Client: The target is a type II toxin-antitoxin system mRNA interferase toxin, RelE/StbE family, from Candidatus Woykebacteria.

Target sequence: MKIKEIAYTPTFKKAFQKLPKKIQLEAVNKEKIFRQDAFASELRTHKLKGKFKDYYSFSLAYSYRVVFRFLKQNQVLFVDCGDHSVYG

Starting minibinder: QLNKYKKKNNNDDGDDDYYYGDVWEDYKKVVVLASAILEKLEKARKEGRKLTKEEYEESLKALKEMAAIENKDDWQEKTLKELIKEVEELKGKQ

Predicted complex (target, then binder):
């Protein structure tokens, strides 16, 4: 699934600023892959359960992930990022 | 400041405090440039040496590119100042 547009919340920006610098670079690189195919195997994209229904996450590196949701066809909103403690 | 990042269109019904377009692209460019400098600094420190002439010149070019990017926030401005200091501290004899 190609992604045409990504929007980012203030929560995502604040969380991004707290990432280690090498993880920030990995996030930039993984976003390029995500734009080509949101479900590319290396991203390990999956739907979240429970209180985060309607949200997905994809892997950056180690235990770091990006949390996102779909807005409409081929448009997504990045809402948070961080290690596994971001979503429990 | 976050105000220039929000809202693409107030007439659309706005609860859109989202970052779009060239502002986030600039933010990502700063990340990439800073990472290139950090890699050179880390390599030189790990090897117990100063920057080579080529490493220093590439770092200066990246610093100038970072400084020219207008849509930086306070965190990225602080990072720029810190990297300028670190590059000059590791400047070898050129």
């Amino acid at each position: 699934m190609k992604i045409k547009e990504i929007a980012y919340t203030p929560t995502f920006k604040k969380a991004f600023q707290k990432l280690p610098k090498k993880i920030q670079l990995e996030a930039v690189n993984k976003e390029k892959i995500f734009r080509q195919d949101a479900f590319a195997s290396e991203l390990r994209t999956h739907k979240l359960k429970g209180k985060f229904k309607d949200y997905y996450s994809f892997s950056l590196a180690y235990s770091y992930r990006v949390v996102f949701r779909f807005l409409k066809q081929n448009q997504v909103l990045f809402v948070d990022c961080g290690d596994h403690s971001v979503y429990g | 400041q976050l105000n220039k990042y929000k809202k693409k269109n107030n007439n659309d019904d706005g609860d859109d405090d989202y970052y779009y377009g060239d502002v986030w692209e600039d933010y990502k460019k700063v990340v990439v440039l800073a990472s290139a400098i950090l890699e050179k600094l880390e390599k030189a420190r790990k090897e117990g040496r100063k920057l080579t002439k080529e490493e220093y010149e590439e770092s200066l070019k990246a610093l100038k590119e970072m400084a020219a990017i207008e849509n930086k926030d306070d965190w990225q401005e602080k990072t720029l100042k810190e990297l300028i200091k670190e590059v000059e501290e590791l400047k070898g004899k050129q």

Consultant: Every structure and binding effect here is computed rather than measured.

Client: I'm deciding whether to order Y19W/E42S. Would it bind better or worse than the starting design?

Consultant: Far worse, by prediction. The binder's loop residue Y19 lies against target Y8, T9, P10 and K13, sharing a backbone hydrogen bond with Y8, while E42 in helix 1 makes no lasting contact. The variant has no reliable placement. Tryptophan may be too bulky there, but the substitutions aren't separated. The starting design remains our template.

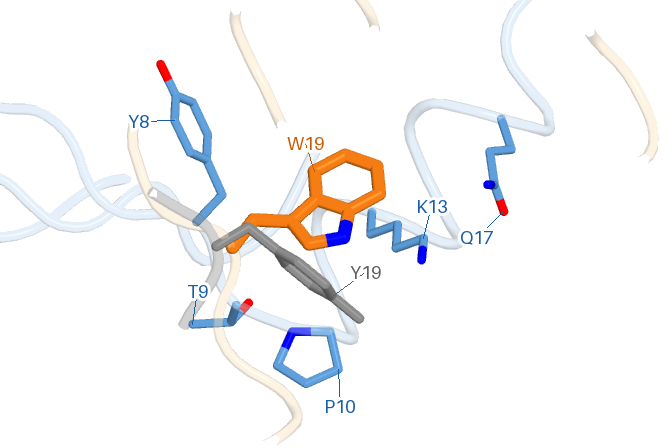
Y19W beside target Y8, T9, P10, K13 and Q17, with the old side chain gray, the new one orange and target residues blue. Each close-up shows one of several predicted models, with close polar atoms joined by dashes; the description keeps to bonds found in a majority of the models.

Client: What is the expected outcome of D15E?

Consultant: Probably improved binding. The binder's D15, in the same loop, has no stable contact. Glutamate touches target T9 and P10 and hydrogen-bonds to T11, plausibly because it reaches one carbon farther. D15E joins the template.

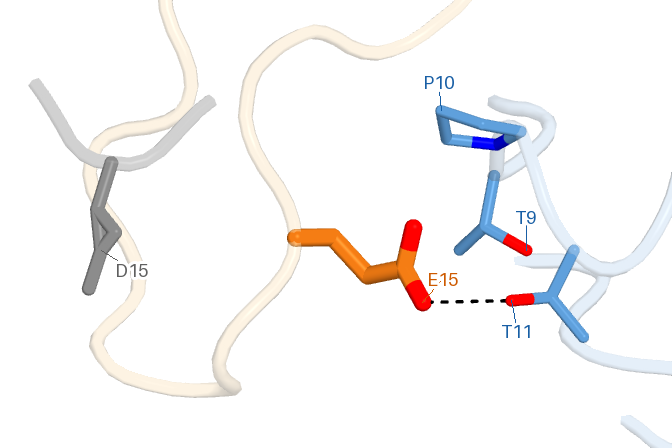
D15E near target T9, P10 and T11, with the old binder laid onto the new pose.

Client: Assume Y27M/L38Y is introduced. Is binding predicted to drop?

Consultant: No, it's predicted to rise. In helix 1, methionine keeps Y27's contacts with target K13 and F16, loses its hydrogen bond to Q17 and reaches Y8. A flexible, nonpolar chain may suit those rings. Y38 meets target K21, as leucine does. The binder's V23 also gains target Y8 and its W24 gains E31, although E15 loses the previous round's contacts. Both substitutions are kept, with neither taking sole credit.

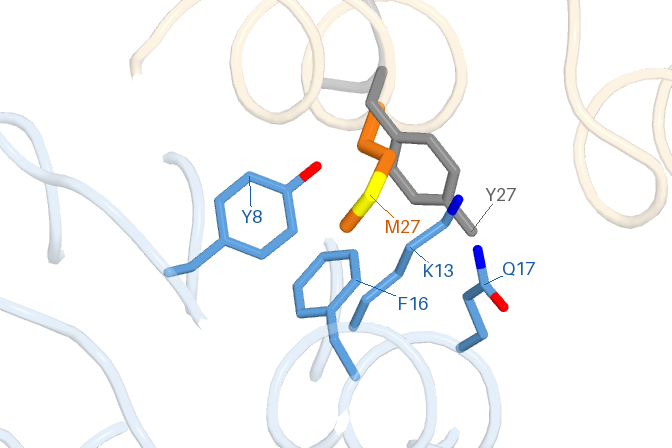
Y27M among target Y8, K13, F16 and Q17.

Client: Rank W24A/V32T against the template: which binds more strongly?

Consultant: The template, by a wide predicted margin. The binder's W24 in helix 1 nestles among target Y8, F12 and F16 and hydrogen-bonds to E31, whereas V32 only grazes target L25 and V28. The variant finds no dependable pose. Removing the large ring from that aromatic pocket is the likelier cause, though V32T may contribute.

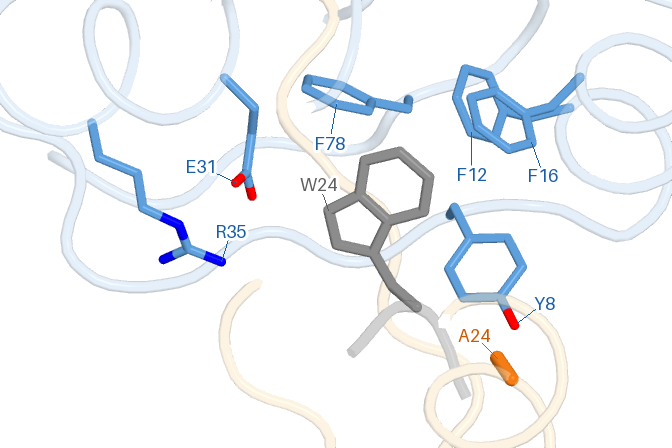
W24A with target Y8, F12, F16, E31, R35 and F78, the variant laid onto the earlier design's pose.

Client: Good or bad for binding: D12F?

Consultant: Neither, in the prediction. The binder's loop residue D12 has no regular partner, and phenylalanine settles against target F52, Y55, V67 and V79. The contacts don't explain why this hydrophobic match brings no gain. The template keeps D12.

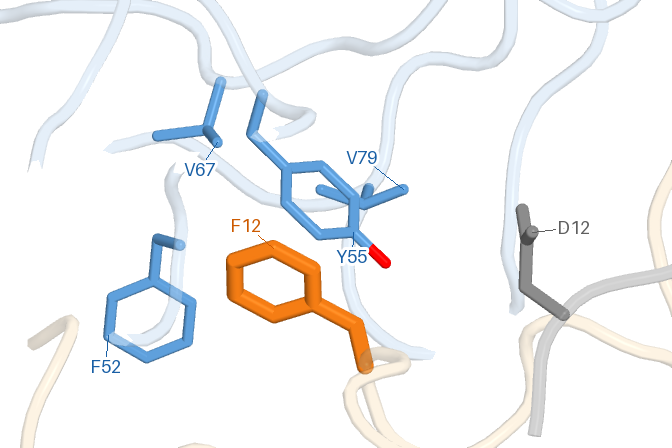
D12F near target F52, Y55, V67 and V79, with the old binder laid onto the new pose.

Client: Suppose I order K28L. Better or worse than the template?

Consultant: Worse; predicted binding drops. The binder's K28 in helix 1 lies along target V28 and forms a salt bridge with E31, despite the like charge of R35 nearby. Leucine still touches V28 and E31 and adds F16, but has no charge, and the binder's V31 loses target V28. The salt bridge seems worth more than the added nonpolar contact.

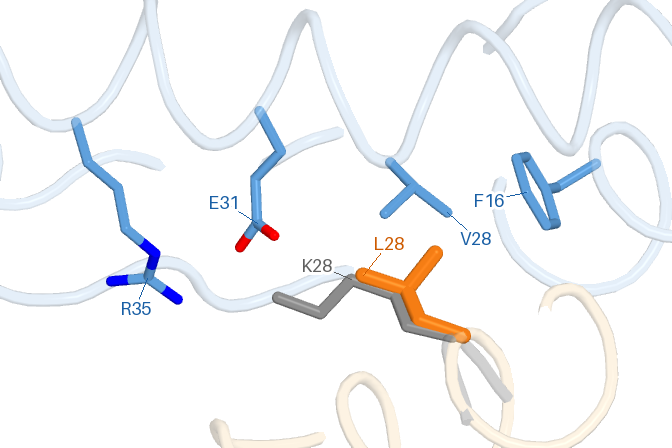
K28L beside target F16, V28, E31 and R35.

Client: What should I expect from D17P/Y38E?

Consultant: Probably much diminished binding. The binder's loop residue D17 brushes target T9 and P10, and proline brushes only P10. E38 stays against target K21 and adds a salt bridge, while the binder's M27 loses target K13. Proline may restrict the loop, or an exposed charge pair may be a poor exchange for tyrosine's broad face; this round can't tell which.

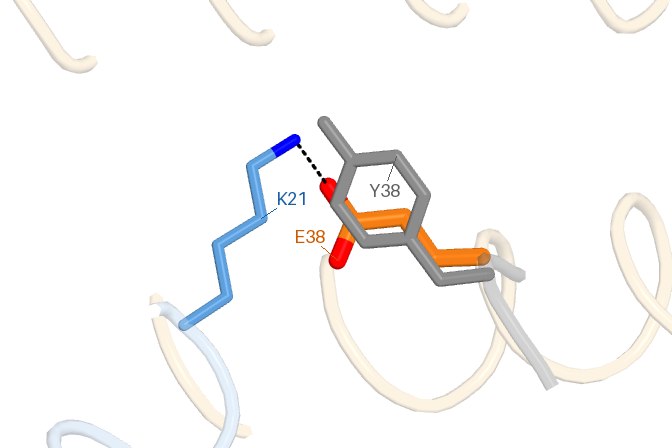
Y38E next to target K21.

Client: If Y19V/V23R goes in, is binding predicted to fall?

Consultant: Yes, it's predicted to fall steeply. Unlike the binder's Y19, valine holds neither the backbone hydrogen bond to target Y8 nor the contacts with Y8 and P10. In helix 1, V23 rests against target Y8, but arginine hardly meets it, and the binder shifts position. Both a larger and a smaller residue at 19 now accompany losses, suggesting tyrosine fits well, though neither comes alone.

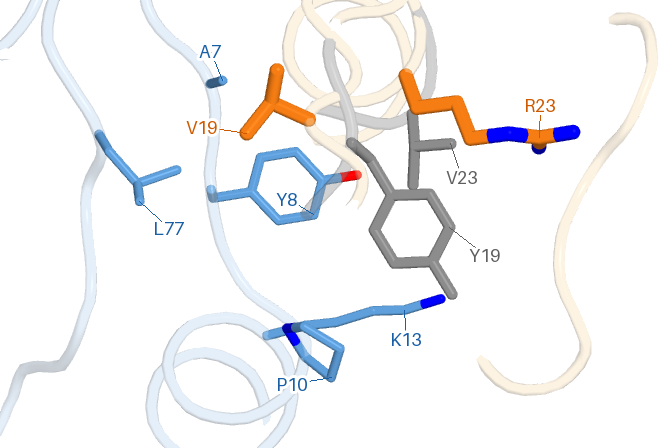
Y19V and V23R with target A7, Y8, P10, K13 and L77.

Client: Which binds more strongly, W75L or the template?

Consultant: The template is predicted to. The binder's W75 in helix 3 covers target Q17, which leucine only skims. The binder's M27 and D73 pick up Q17, but D73 loses its salt bridge to target K13. The broad ring may both shield Q17 and help position that neighboring loop.

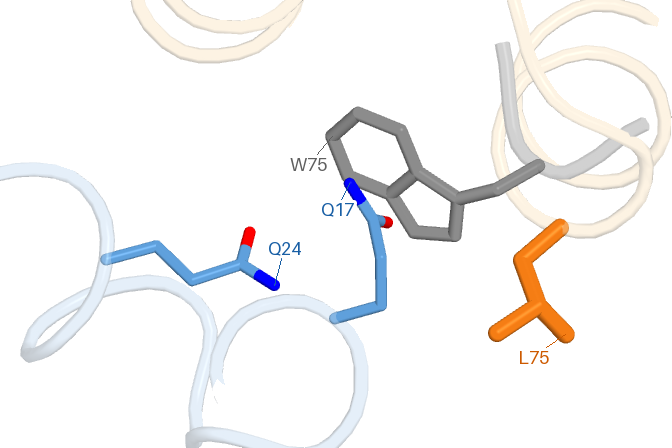
W75L near target Q17 and Q24.

Client: Is K28Y/Y38F good or bad for binding?

Consultant: Very bad, as modelled. The binder's K28 gives up the charge that pairs with target E31, and Y38, beside target K21, gives up its hydroxyl. No convincing pose emerges. Together with K28L, this suggests lysine matters at 28, although Y38F's share is unknown.

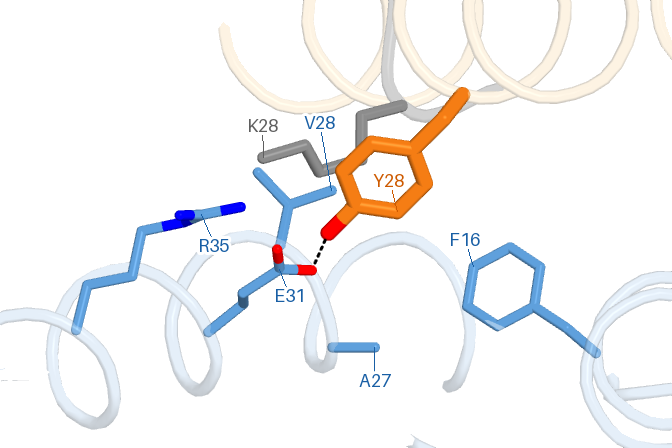
K28Y amid target F16, A27, V28, E31 and R35.

Client: I'm considering Y20V/V23A. Does it bind better or worse than the template?

Consultant: Better; predicted binding improves. The binder's loop residue Y20 leans on target A7, which valine scarcely reaches, while alanine at 23 retains target Y8. The binder's Y19 gains target K13 and W24 gains I6, as M27 loses K13. Smaller side chains may let their aromatic neighbors seat more closely. The pair enters the template together.

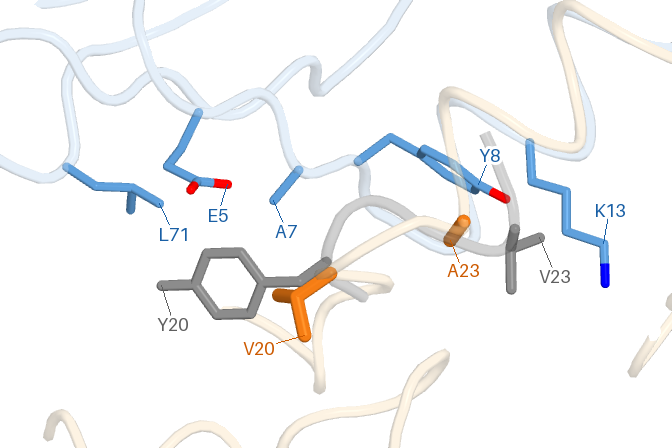
V23A and Y20V with target E5, A7, Y8, K13 and L71.

Client: What outcome is expected for Y18R/A23V?

Consultant: Probably far weaker binding. The binder's loop residue Y18 spreads over target A7, T9, L71 and L77. Arginine keeps only L77 and brings positive charge near target R69. Position 23 touches target Y8 either way. The pose moves: the binder's D13 loses its salt bridge to R69 and W24 loses target I6 and F78, though M27 regains K13. Earlier templates tolerate V23, so Y18R is the stronger suspect.

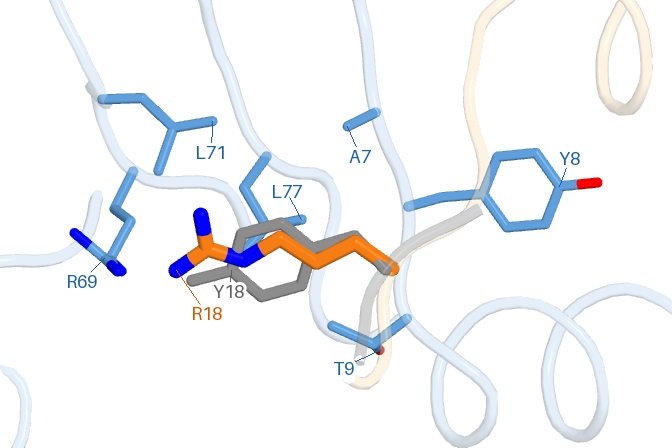
Y18R among target A7, Y8, T9, R69, L71 and L77.

Client: Assume V31Q is introduced. Does predicted binding drop?

Consultant: Yes, it's predicted to drop sharply. The binder's V31 in helix 1 tucks among target F16, Q24, L25 and V28. With glutamine, the binder has no trustworthy placement. A longer, polar side chain probably fits badly in this snug, mostly nonpolar site.

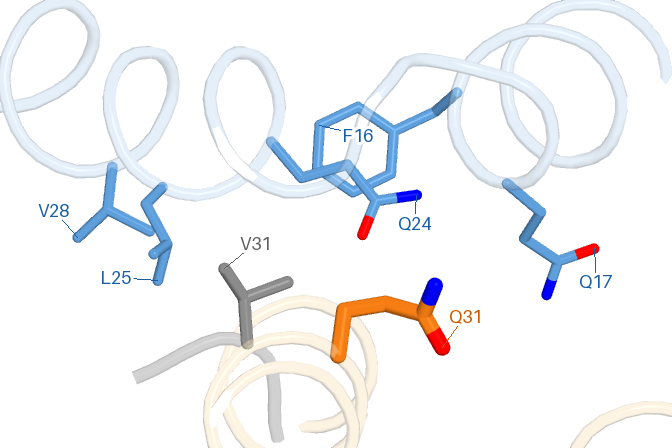
V31Q surrounded by target F16, Q17, Q24, L25 and V28.

Client: How does D17V/E25Q rank against the template?

Consultant: The template appears stronger in the prediction. The binder's position 17 stays marginal, near target P10 and now T9. In helix 1, E25 forms a salt bridge with target R35, despite lying close to E31; neutral glutamine just brushes R35. The binder's Y18 also loses target L71. The missing charge pair is a plausible cause, but D17V may share it.

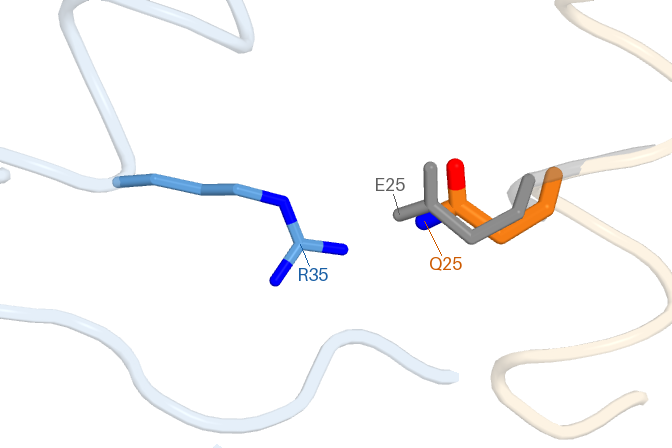
E25Q beside target R35.

Client: And A36S, good or bad?

Consultant: Neither; predicted binding is about level. Neither alanine nor serine at this helix 1 position engages the target, so the added hydroxyl presumably has little to affect. A36 stays.

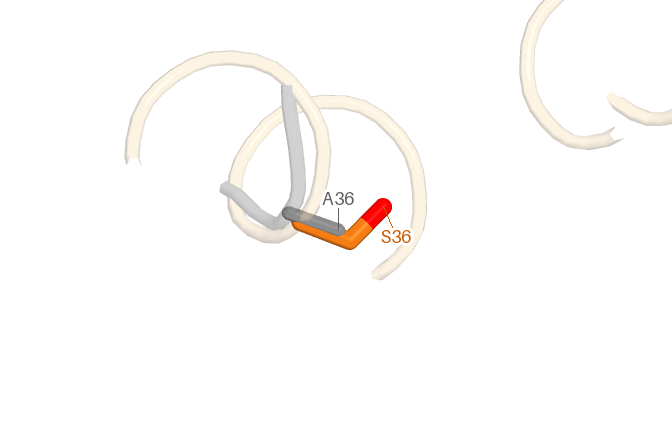
A36S, with no target residue close enough to draw.

Client: If I order E65Q, is it better or worse than the template?

Consultant: Neither, it's predicted to be about the same. The binder's position 65, in helix 2, has no consistent target contact with or without its charge. Its Y19 loses target K13, at no evident cost. The template is unchanged.

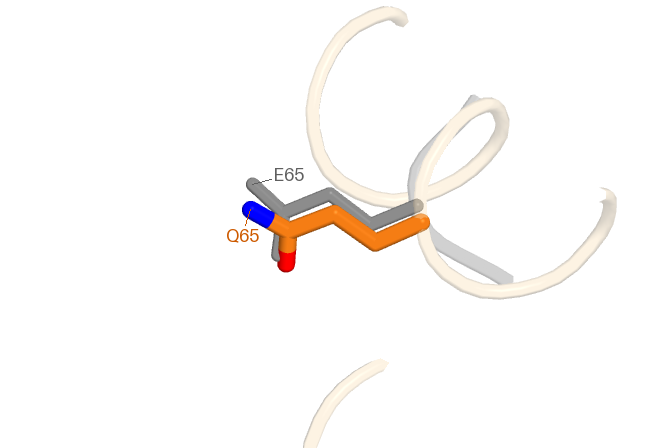
E65Q, with no target residue near enough to show.

Client: What is the expected outcome of V31Y?

Consultant: Probably greatly diminished binding. Tyrosine replaces the binder's compact valine among target F16, Q24, L25 and V28, and the predicted pose becomes unreliable. As with glutamine, the likely problem is too much length, ending in a polar group.

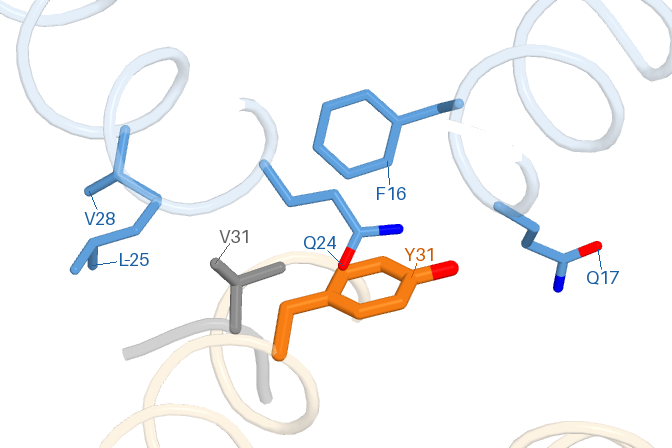
V31Y with target F16, Q17, Q24, L25 and V28.

Client: Which design is best overall?

Consultant: The template carrying D15E/Y20V/V23A/Y27M/L38Y. It is predicted to bind far better than the start, with a confidently modelled interface.

Final sequence: QLNKYKKKNNNDDGEDDYYVGDAWEDMKKVVVLASAIYEKLEKARKEGRKLTKEEYEESLKALKEMAAIENKDDWQEKTLKELIKEVEELKGKQ

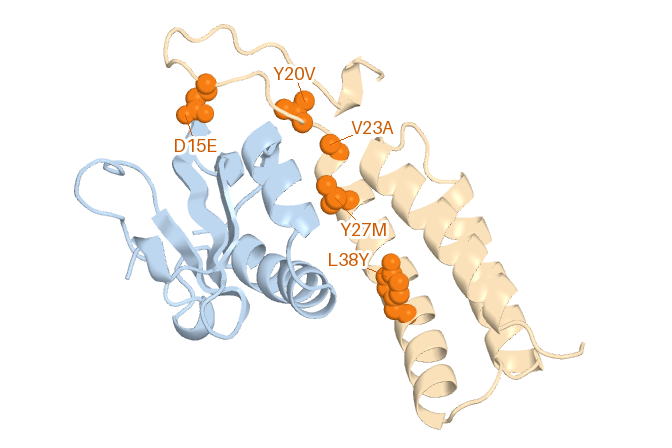
The final complex, with the target pale blue, the binder pale orange and side chains that differ from the start as orange spheres.

Client: So what does this target want from a binder?

Consultant: The predictions favor a nonpolar core along binder helix 1: a large aromatic, W24, among target I6, Y8, F12, F16 and F78; flexible M27 against Y8 and F16; and compact V31 by F16, L25 and V28. In the preceding loop, they favor Y18 over target A7, T9, L71 and L77, and Y19 hydrogen-bonded to the Y8 backbone, with small neighbors at 20 and 23. At the edges, the binder's Y38 and W75 cover target K21 and Q17.

Around that core, they favor complementary charges: binder K28 with target E31, E25 with target R35, D73 with target K13, and D13 and E15 with target R69. In the final model, E15 also hydrogen-bonds to target Y55.

They disfavor long, polar-tipped residues at binder position 31, leucine at 28 or 75 and, less certainly because the evidence comes from paired substitutions, shrinking W24, replacing Y19, neutralizing E25 or putting positive charge near target R69. An added hydrophobic contact or salt bridge does not by itself ensure a predicted gain.